Designing a minibinder against RuvX

A phenylalanine on a target loop lends its aromatic ring to this site, which also takes in a strand edge and neighboring helices. The target is the Holliday junction resolvase RuvX from Candidatus Peregrinibacteria, and the binder has 77 residues. All structures and binding effects here are computed, and none has been tested by experiment.

Target sequence: MNILALDIGLRRTGISYGETKSGIVIALDTMQHTTPEELSEQVKIIVKSKKIDHVIIGLPLLPSGLEGEQVSLVKAAAKMIENESGLTPEFLDERYTTKIHFSARGSDPDATAACALLTVWLDRKNAIDI

Starting binder: MSRLERALRRAIRRFARRNGLSEAEEERLRRSIGYIRRGNMYLFLIPDTDPDGRPLSIAAAFALADLLKEAVEEARQ

A model of the two together, with the target as the first chain:
């Protein structure tokens, strides 16, 4: 199973890619400045080239748990991704992800939000398998 | 040096040769790539810029990712 996780921002999107068969997760900490249209096209290319089976998108709820303006942007981008790729993205609440620290990047706690999303999703899948 | 670290160095050198990086640029790239082992998973961080500070294209980032994946598979044998 090949999984793509996205941390969608206004001008940058964090990307993580995982293969359950190989047990490998790749974090592309930040990719570049994108518009929603450019993002959906890049995701379409990734989905095709990496044969992605499932897309995960972080849901940036306010600390209160309410939906702010960022959630509206993320949902709009997710709809474009669904239309272009044919995959229905799964949303994960970003408040429950554990930060991942890579030694090569120093102590930046926010470097890998997309990787954290994918890791949470994979842990849930493993907890179901007996 | 571990088997994984030797395999990773070979993968990074292969990427550097394909992209015309100098030895100094290759070494900066190598130091910028972090990884963590979590159970049976390897988590890699690929930098968003090349050694010269220019944006790394998504195609180049995935090409590096494929070489890192091959290194892990090689080290497991």
């Amino acid at each position: 199973m090949n999984i793509l996780a996205l941390d969608i921002g206004l001008r940058r999107t964090g990307i993580s890619y995982g293969e359950t068969k190989s047990g490998i997760v790749i974090a592309l900490d930040t990719m570049q400045h994108t518009t929603p249209e450019e993002l959906s096209e890049q995701v379409k290319i990734i989905v095709k080239s990496k044969k992605i089976d499932h897309v995960i998108i972080g849901l940036p709820l306010l600390p209160s748990g309410l939906e702010g303006e960022q959630v509206s942007l993320v949902k709009a981008a997710a709809k474009m991704i669904e239309n272009e790729s044919g995959l229905t993205p799964e949303f994960l609440d970003e408040r429950y992800t554990t930060k991942i620290h890579f030694s090569a990047r120093g102590s930046d706690p926010d470097a890998t939000a997309a990787c954290a999303l994918l890791t949470v999703w994979l842990d849930r899948k493993n907890a179901i398998d007996i | 040096m571990s088997r994984l670290e030797r395999a990773l160095r070979r993968a990074i050198r292969r990427f550097a040769r394909r992209n015309g990086l100098s030895e100094a640029e290759e070494e900066r790239l190598r130091r910028s790539i972090g990884y963590i082992r979590r159970g049976n998973m390897y988590l890699f961080l690929i930098p968003d810029t090349d050694p010269d500070g220019r944006p790394l294209s998504i195609a180049a980032a995935f090409a590096l990712a494929d070489l890192l994946k091959e290194a892990v598979e090689e080290a497991r044998q």

In the starting model, the binder's second strand pairs with the target's backbone at G23, V25 and A27, close to that phenylalanine, F102. The binder's third helix covers target I24, I26 and L28. Each candidate makes its replacements in the running best binder and is compared with it.

Q: What do L43M+I46G do on the binder's second strand?

A: The calculation disfavors them. M43 keeps leucine's contacts with target F102 and C115 but loses V25 and I100. Glycine gives up isoleucine's contacts with target I26 and L28 and its backbone bond to A27. Glycine also tends to destabilize strands, though either replacement could be responsible.

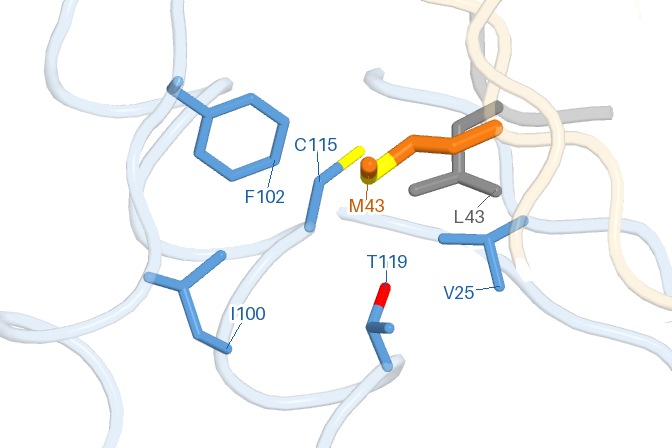
L43M near target V25, I100, F102 and C115, with the old side chain gray, the new one orange and target residues blue. Throughout, dashed lines are the polar contacts of just the one model drawn; the text counts only contacts that most of the models share.

Q: How does R38A+D48K fare, in the first strand and a loop?

A: This candidate is disfavored. Binder R38 lies against target T119 and forms a salt bridge with D123, and alanine reaches neither. Position 48 goes from grazing target T30 to meeting S107 and D108, while binder L43 slips off V25 and I100.

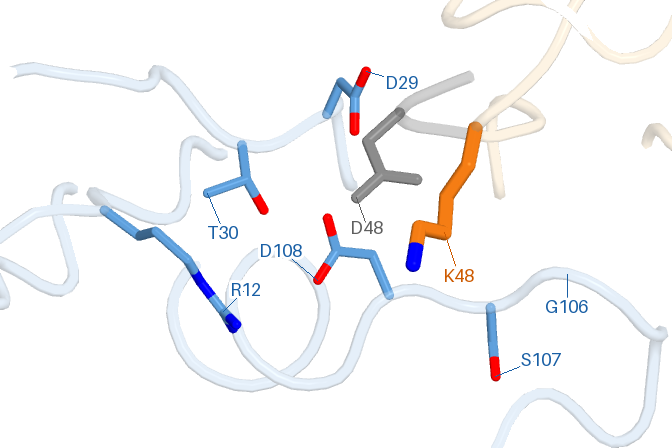
D48K near target T30, S107 and D108.

Q: What follows from F62R in the third helix?

A: It is strongly disfavored, and the calculation cannot place the binder reliably. Binder F62 sits among target Y17, L28, I46 and K50. Arginine probably suits this spot poorly because it brings positive charge into a largely hydrophobic patch beside a lysine.

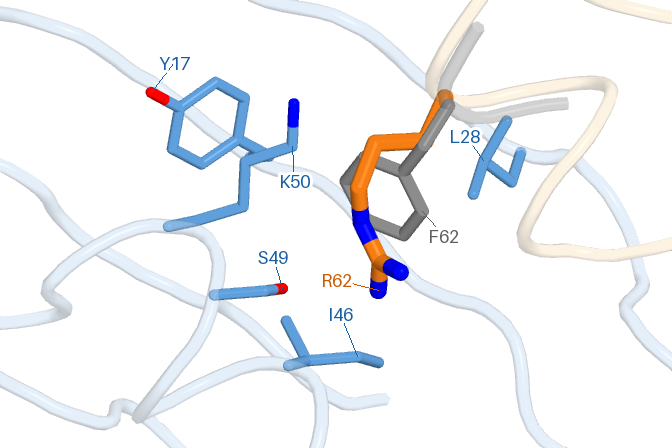
F62R laid onto the earlier pose, among target Y17, L28, I46 and K50.

Q: And L56E, in a binder loop?

A: The calculation is essentially indifferent. Neither side chain makes lasting contact with the target, which may explain the tolerance. Binder P51 gains a backbone hydrogen bond to target Q32, but the starting design remains the running best.

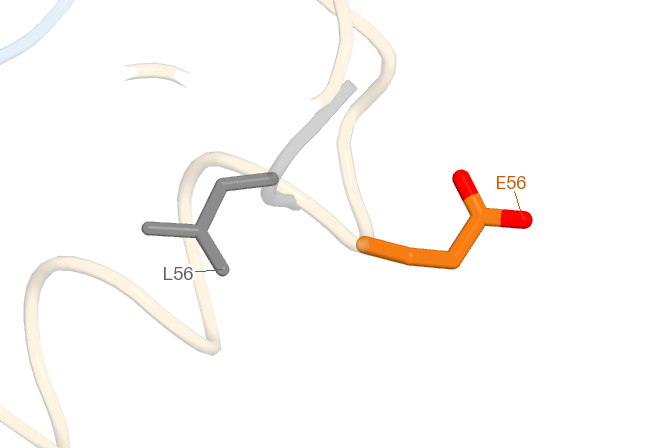
L56E with the old binder laid onto the new pose, and no target residue close enough to draw.

Q: What happens with L43Y+L45D on the second strand?

A: The pair is strongly favored and becomes the running best. Y43 keeps leucine's contacts with target V25, I100, F102 and C115, and also reaches and hydrogen bonds to T119. A ring tipped with a hydroxyl plausibly suits a greasy pocket with a polar rim. D45 touches target F102 as leucine did, and the two effects are not separated here.

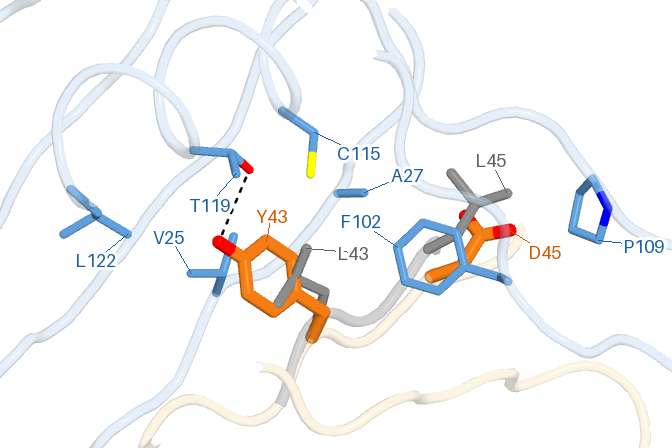
L43Y+L45D near target V25, A27, F102, C115 and T119.

Q: How about R38E+M41Q, one on each strand?

A: The calculation strongly disfavors this combination. E38 loses target T119 and D123, replacing the partner of that aspartate with another acid. Q41 stays on target G23 but trades I24 for L122, and binder Y43 loses C115. Both charge reversal and added polarity may contribute.

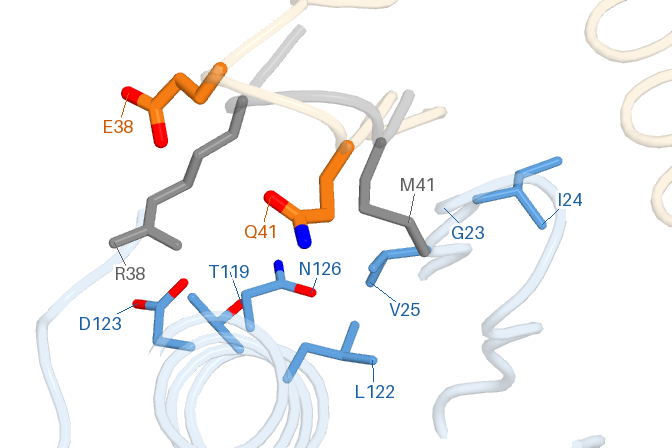
R38E+M41Q near target G23, I24, T119, L122 and D123.

Q: What is the effect of Y43T+R76Q?

A: It is strongly disfavored. The short threonine retains target V25 and F102 but loses I100, C115 and T119, suggesting an underfilled pocket. At the end of the third helix, glutamine only brushes target S22, whose backbone accepted a hydrogen bond from arginine.

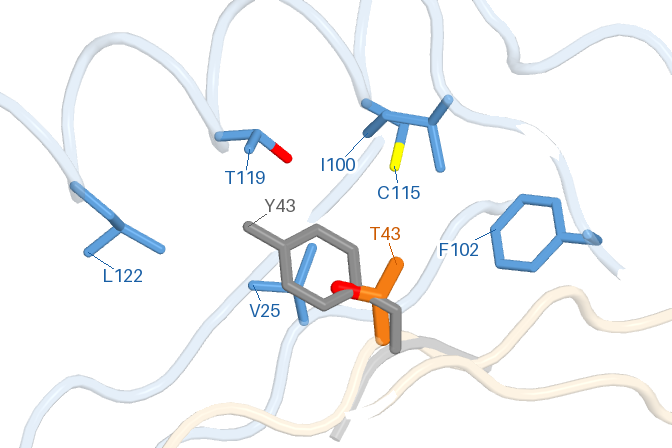
Y43T near target V25, I100, F102, C115 and T119.

Q: Where does R38A+Y42F stand?

A: The calculation disfavors it. Alanine again gives up target T119 and D123, while F42 preserves tyrosine's backbone bonds to target G23 and V25. The visible loss is at binder position 38, although removing the tyrosine hydroxyl could matter too.

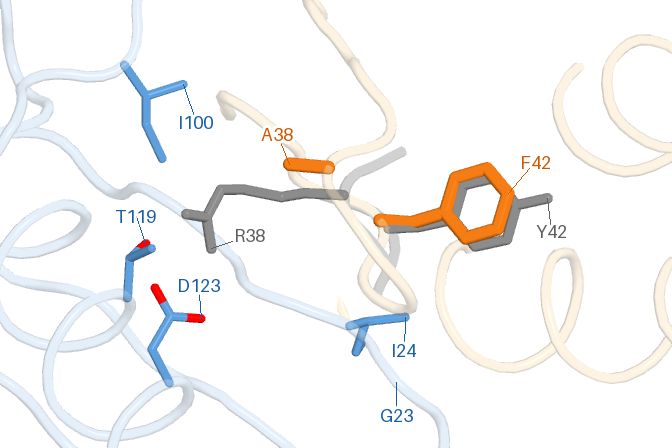
R38A+Y42F near target G23, I24, T119 and D123.

Q: What comes of A65R+E73R in the third helix?

A: These replacements are strongly disfavored, and no dependable binding arrangement emerges. Beforehand, binder A65 rests on target I26 and binder E73 on target S22. A long, charged side chain may not fit where alanine's methyl sits, but that is an inference from the earlier structure.

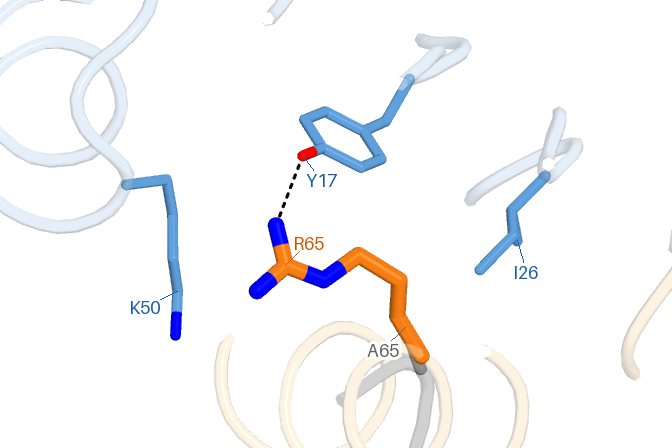
A65R near target Y17, I26 and K50.

Q: How is R38G+K69E received?

A: It is disfavored, and the binder shifts on the target. G38 loses target T119 and D123. In the third helix, K69's salt bridge with target E19 becomes a meeting of like charges, although E69 gains a hydrogen bond to target Y17. Losing either charge pair could hurt.

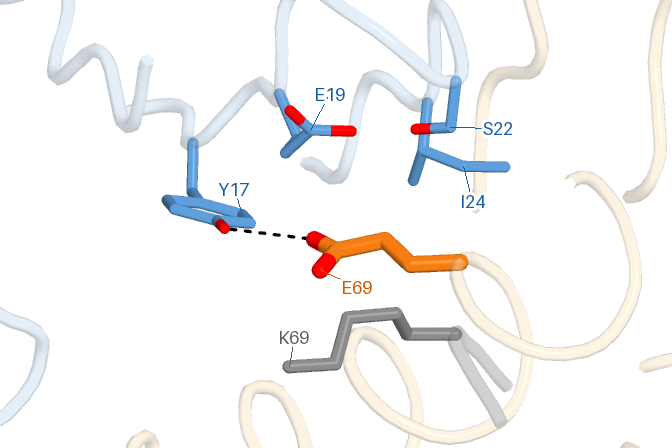
K69E near target Y17, E19, S22 and I24.

Q: What about M41R+Y43I on the second strand?

A: The calculation comes out strongly against them. R41 leaves target I24 but gains a salt bridge with D123 and a hydrogen bond to the L122 backbone. I43 loses target I100, C115 and T119, and binder Y42 loses its backbone bond to G23. The new polar links evidently do not compensate.

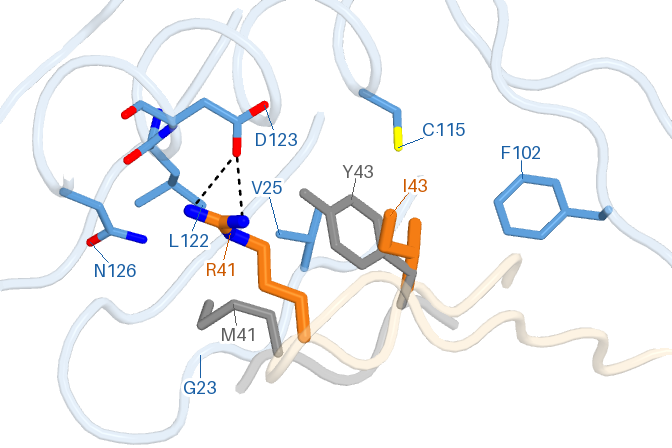
M41R+Y43I near target G23, V25, F102, L122 and D123.

Q: And M41F+Y43L, at the same positions?

A: This candidate is neither favored nor disfavored, so the running best stays. L43 loses target I100 and T119, while F41 adds T20, V25 and L122 to methionine's G23 and I24. The broader ring contact may offset the loss of tyrosine. Binder R38's salt bridge also disappears, so it is apparently not indispensable.

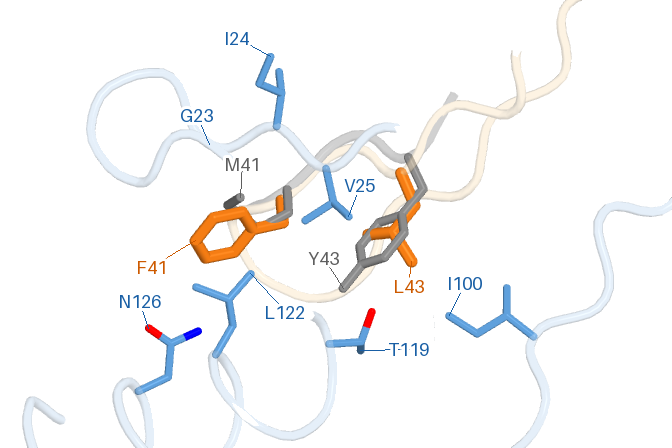
M41F+Y43L near target G23, I24, V25, T119 and L122.

Q: What does R31E+D45L do, in the second helix and second strand?

A: It is favored by the calculation and becomes the running best, keeping Y43. Binder R31 faced the like charge of target R105, whereas E31 forms a salt bridge and a backbone bond with it. Restored L45 touches target F102 as aspartate did, but is a more natural neighbor for the ring. Either change may supply the gain.

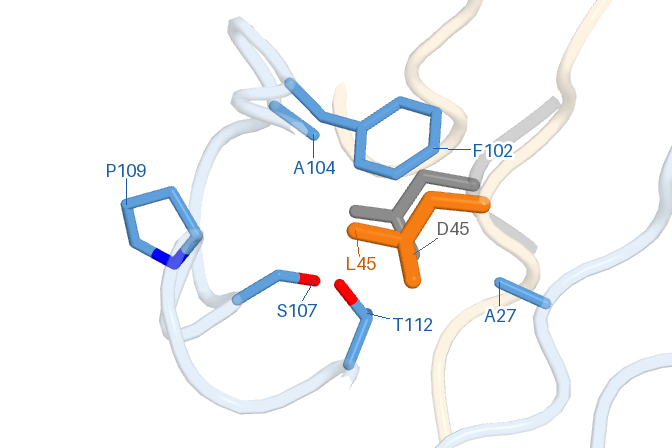
D45L near target A27, F102, A104 and S107.

Q: How does A61F fare in the third helix?

A: The replacement is disfavored. Alanine only grazes target L28, while phenylalanine meets I26, A27 and L28. However, binder I46 and F62 both lose target L28, which suggests that the new ring crowds out useful neighbors.

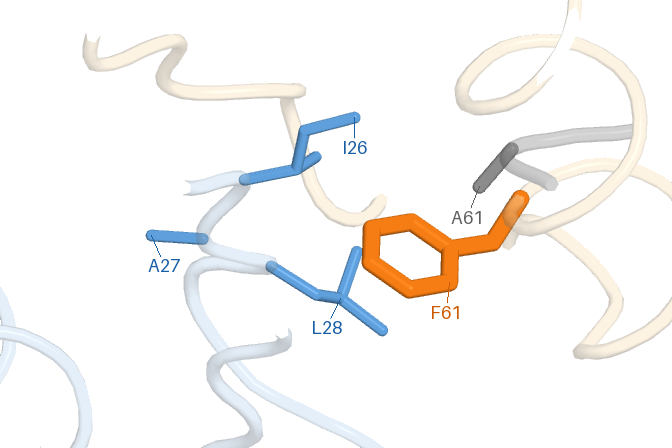
A61F beside target I26, A27 and L28.

Q: What is the result of N40R+A61F?

A: The calculation disfavors this as well. In its loop, binder position 40 just skims target G23 with either side chain. F61 makes the same contacts as it did alone, while binder E31 loses its bonds to target R105 and binder Y43 loses I100.

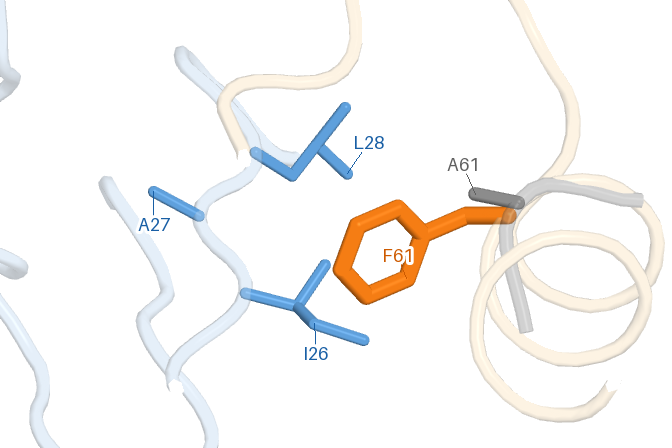
A61F, from the paired replacement, beside target I26, A27 and L28.

Q: What do I46T+K69M bring?

A: They are strongly disfavored. T46 hydrogen bonds to the target A27 backbone but loses isoleucine's backbone pairing and its contacts with I26 and L28. M69 lies against target Y17, E19 and I24 but cannot form lysine's salt bridge. Hydrophobic cover and charge pairing go together, so their costs cannot be separated.

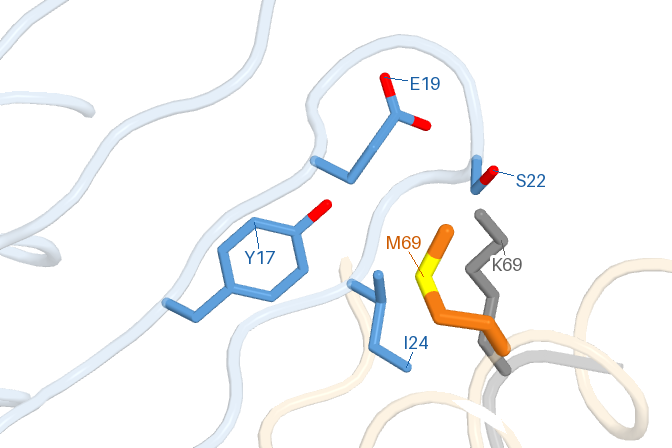
K69M near target Y17, E19, S22 and I24.

Q: How does Y43M+F44W compare?

A: The calculation strongly disfavors it. M43 keeps target V25, F102 and C115 but loses I100 and the hydrogen bond to T119. W44 preserves phenylalanine's backbone bonds to target V25 and A27 and its contact with I26. The visible losses point toward position 43, though tryptophan's bulk may also cost something.

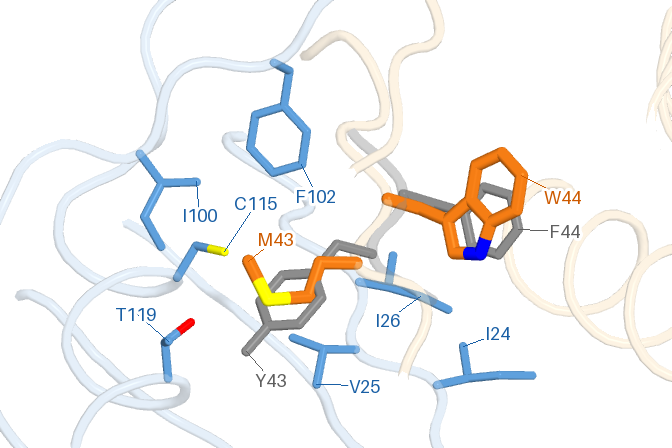
Y43M+F44W near target V25, I26, I100, F102 and T119.

Q: What happens with Y43H+K69R?

A: This pair is strongly disfavored. H43 still hydrogen bonds to target T119 but loses I100 and C115, and R69 keeps the salt bridge with target E19. Binder E31 also loses its bonds to target R105. The result suggests that the hydrogen bond is not enough without tyrosine's hydrophobic reach.

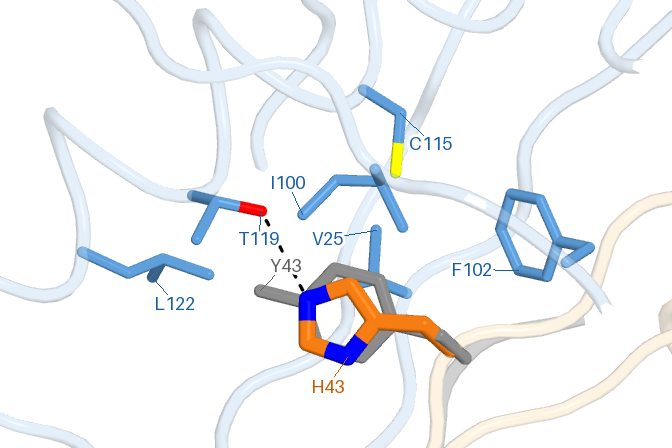
Y43H near target V25, I100, F102, C115 and T119.

Q: What does Y42H do on the second strand?

A: The calculation favors it, making it the running best. Histidine keeps tyrosine's backbone bonds to target G23 and V25. Meanwhile binder E31 loses its bonds to target R105, and binder D48 approaches the like charge of target D108. These contacts do not explain the gain.

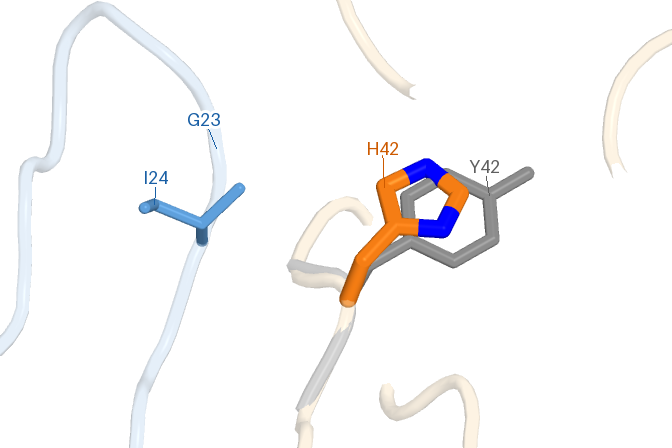
Y42H near target G23 and I24.

The overall best carries R31E+Y42H+L43Y, with position 45 back at leucine. It is strongly favored over the start, and its interface is modeled with confidence.

Final binder: MSRLERALRRAIRRFARRNGLSEAEEERLRESIGYIRRGNMHYFLIPDTDPDGRPLSIAAAFALADLLKEAVEEARQ

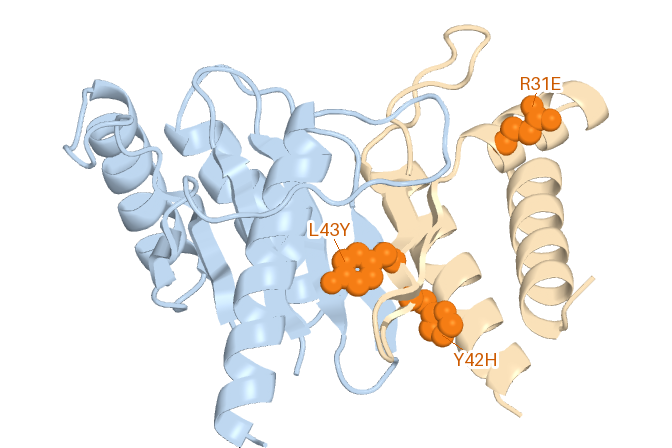
The final complex, with the target pale blue, the binder pale orange and side chains that differ from the start as orange spheres.

For this target, the predictions favor a binder strand whose positions 42, 44 and 46 pair with target G23, V25 and A27. They favor tyrosine at binder 43, spanning target V25, I100, F102 and C115 and bonding to T119. Candidates with smaller residues there fall behind, except when leucine comes with F41. Histidine is preferred to tyrosine at 42, for reasons that remain unclear.

Around that strand, the predictions favor hydrophobic binder residues I46 and F62 over target L28, with small residues at binder 61 and probably 65. Binder R38 and K69 suit target D123 and E19, though the evidence comes from paired replacements. Support for binder E31 is less certain, since its salt bridge is absent from the final model.

The predictions argue against arginine at binder 62, a bulky ring at 61, glycine or threonine at 46, and acids facing the target's acids from 38 or 69. Added contacts bring no predicted benefit when they displace side chains that already fit.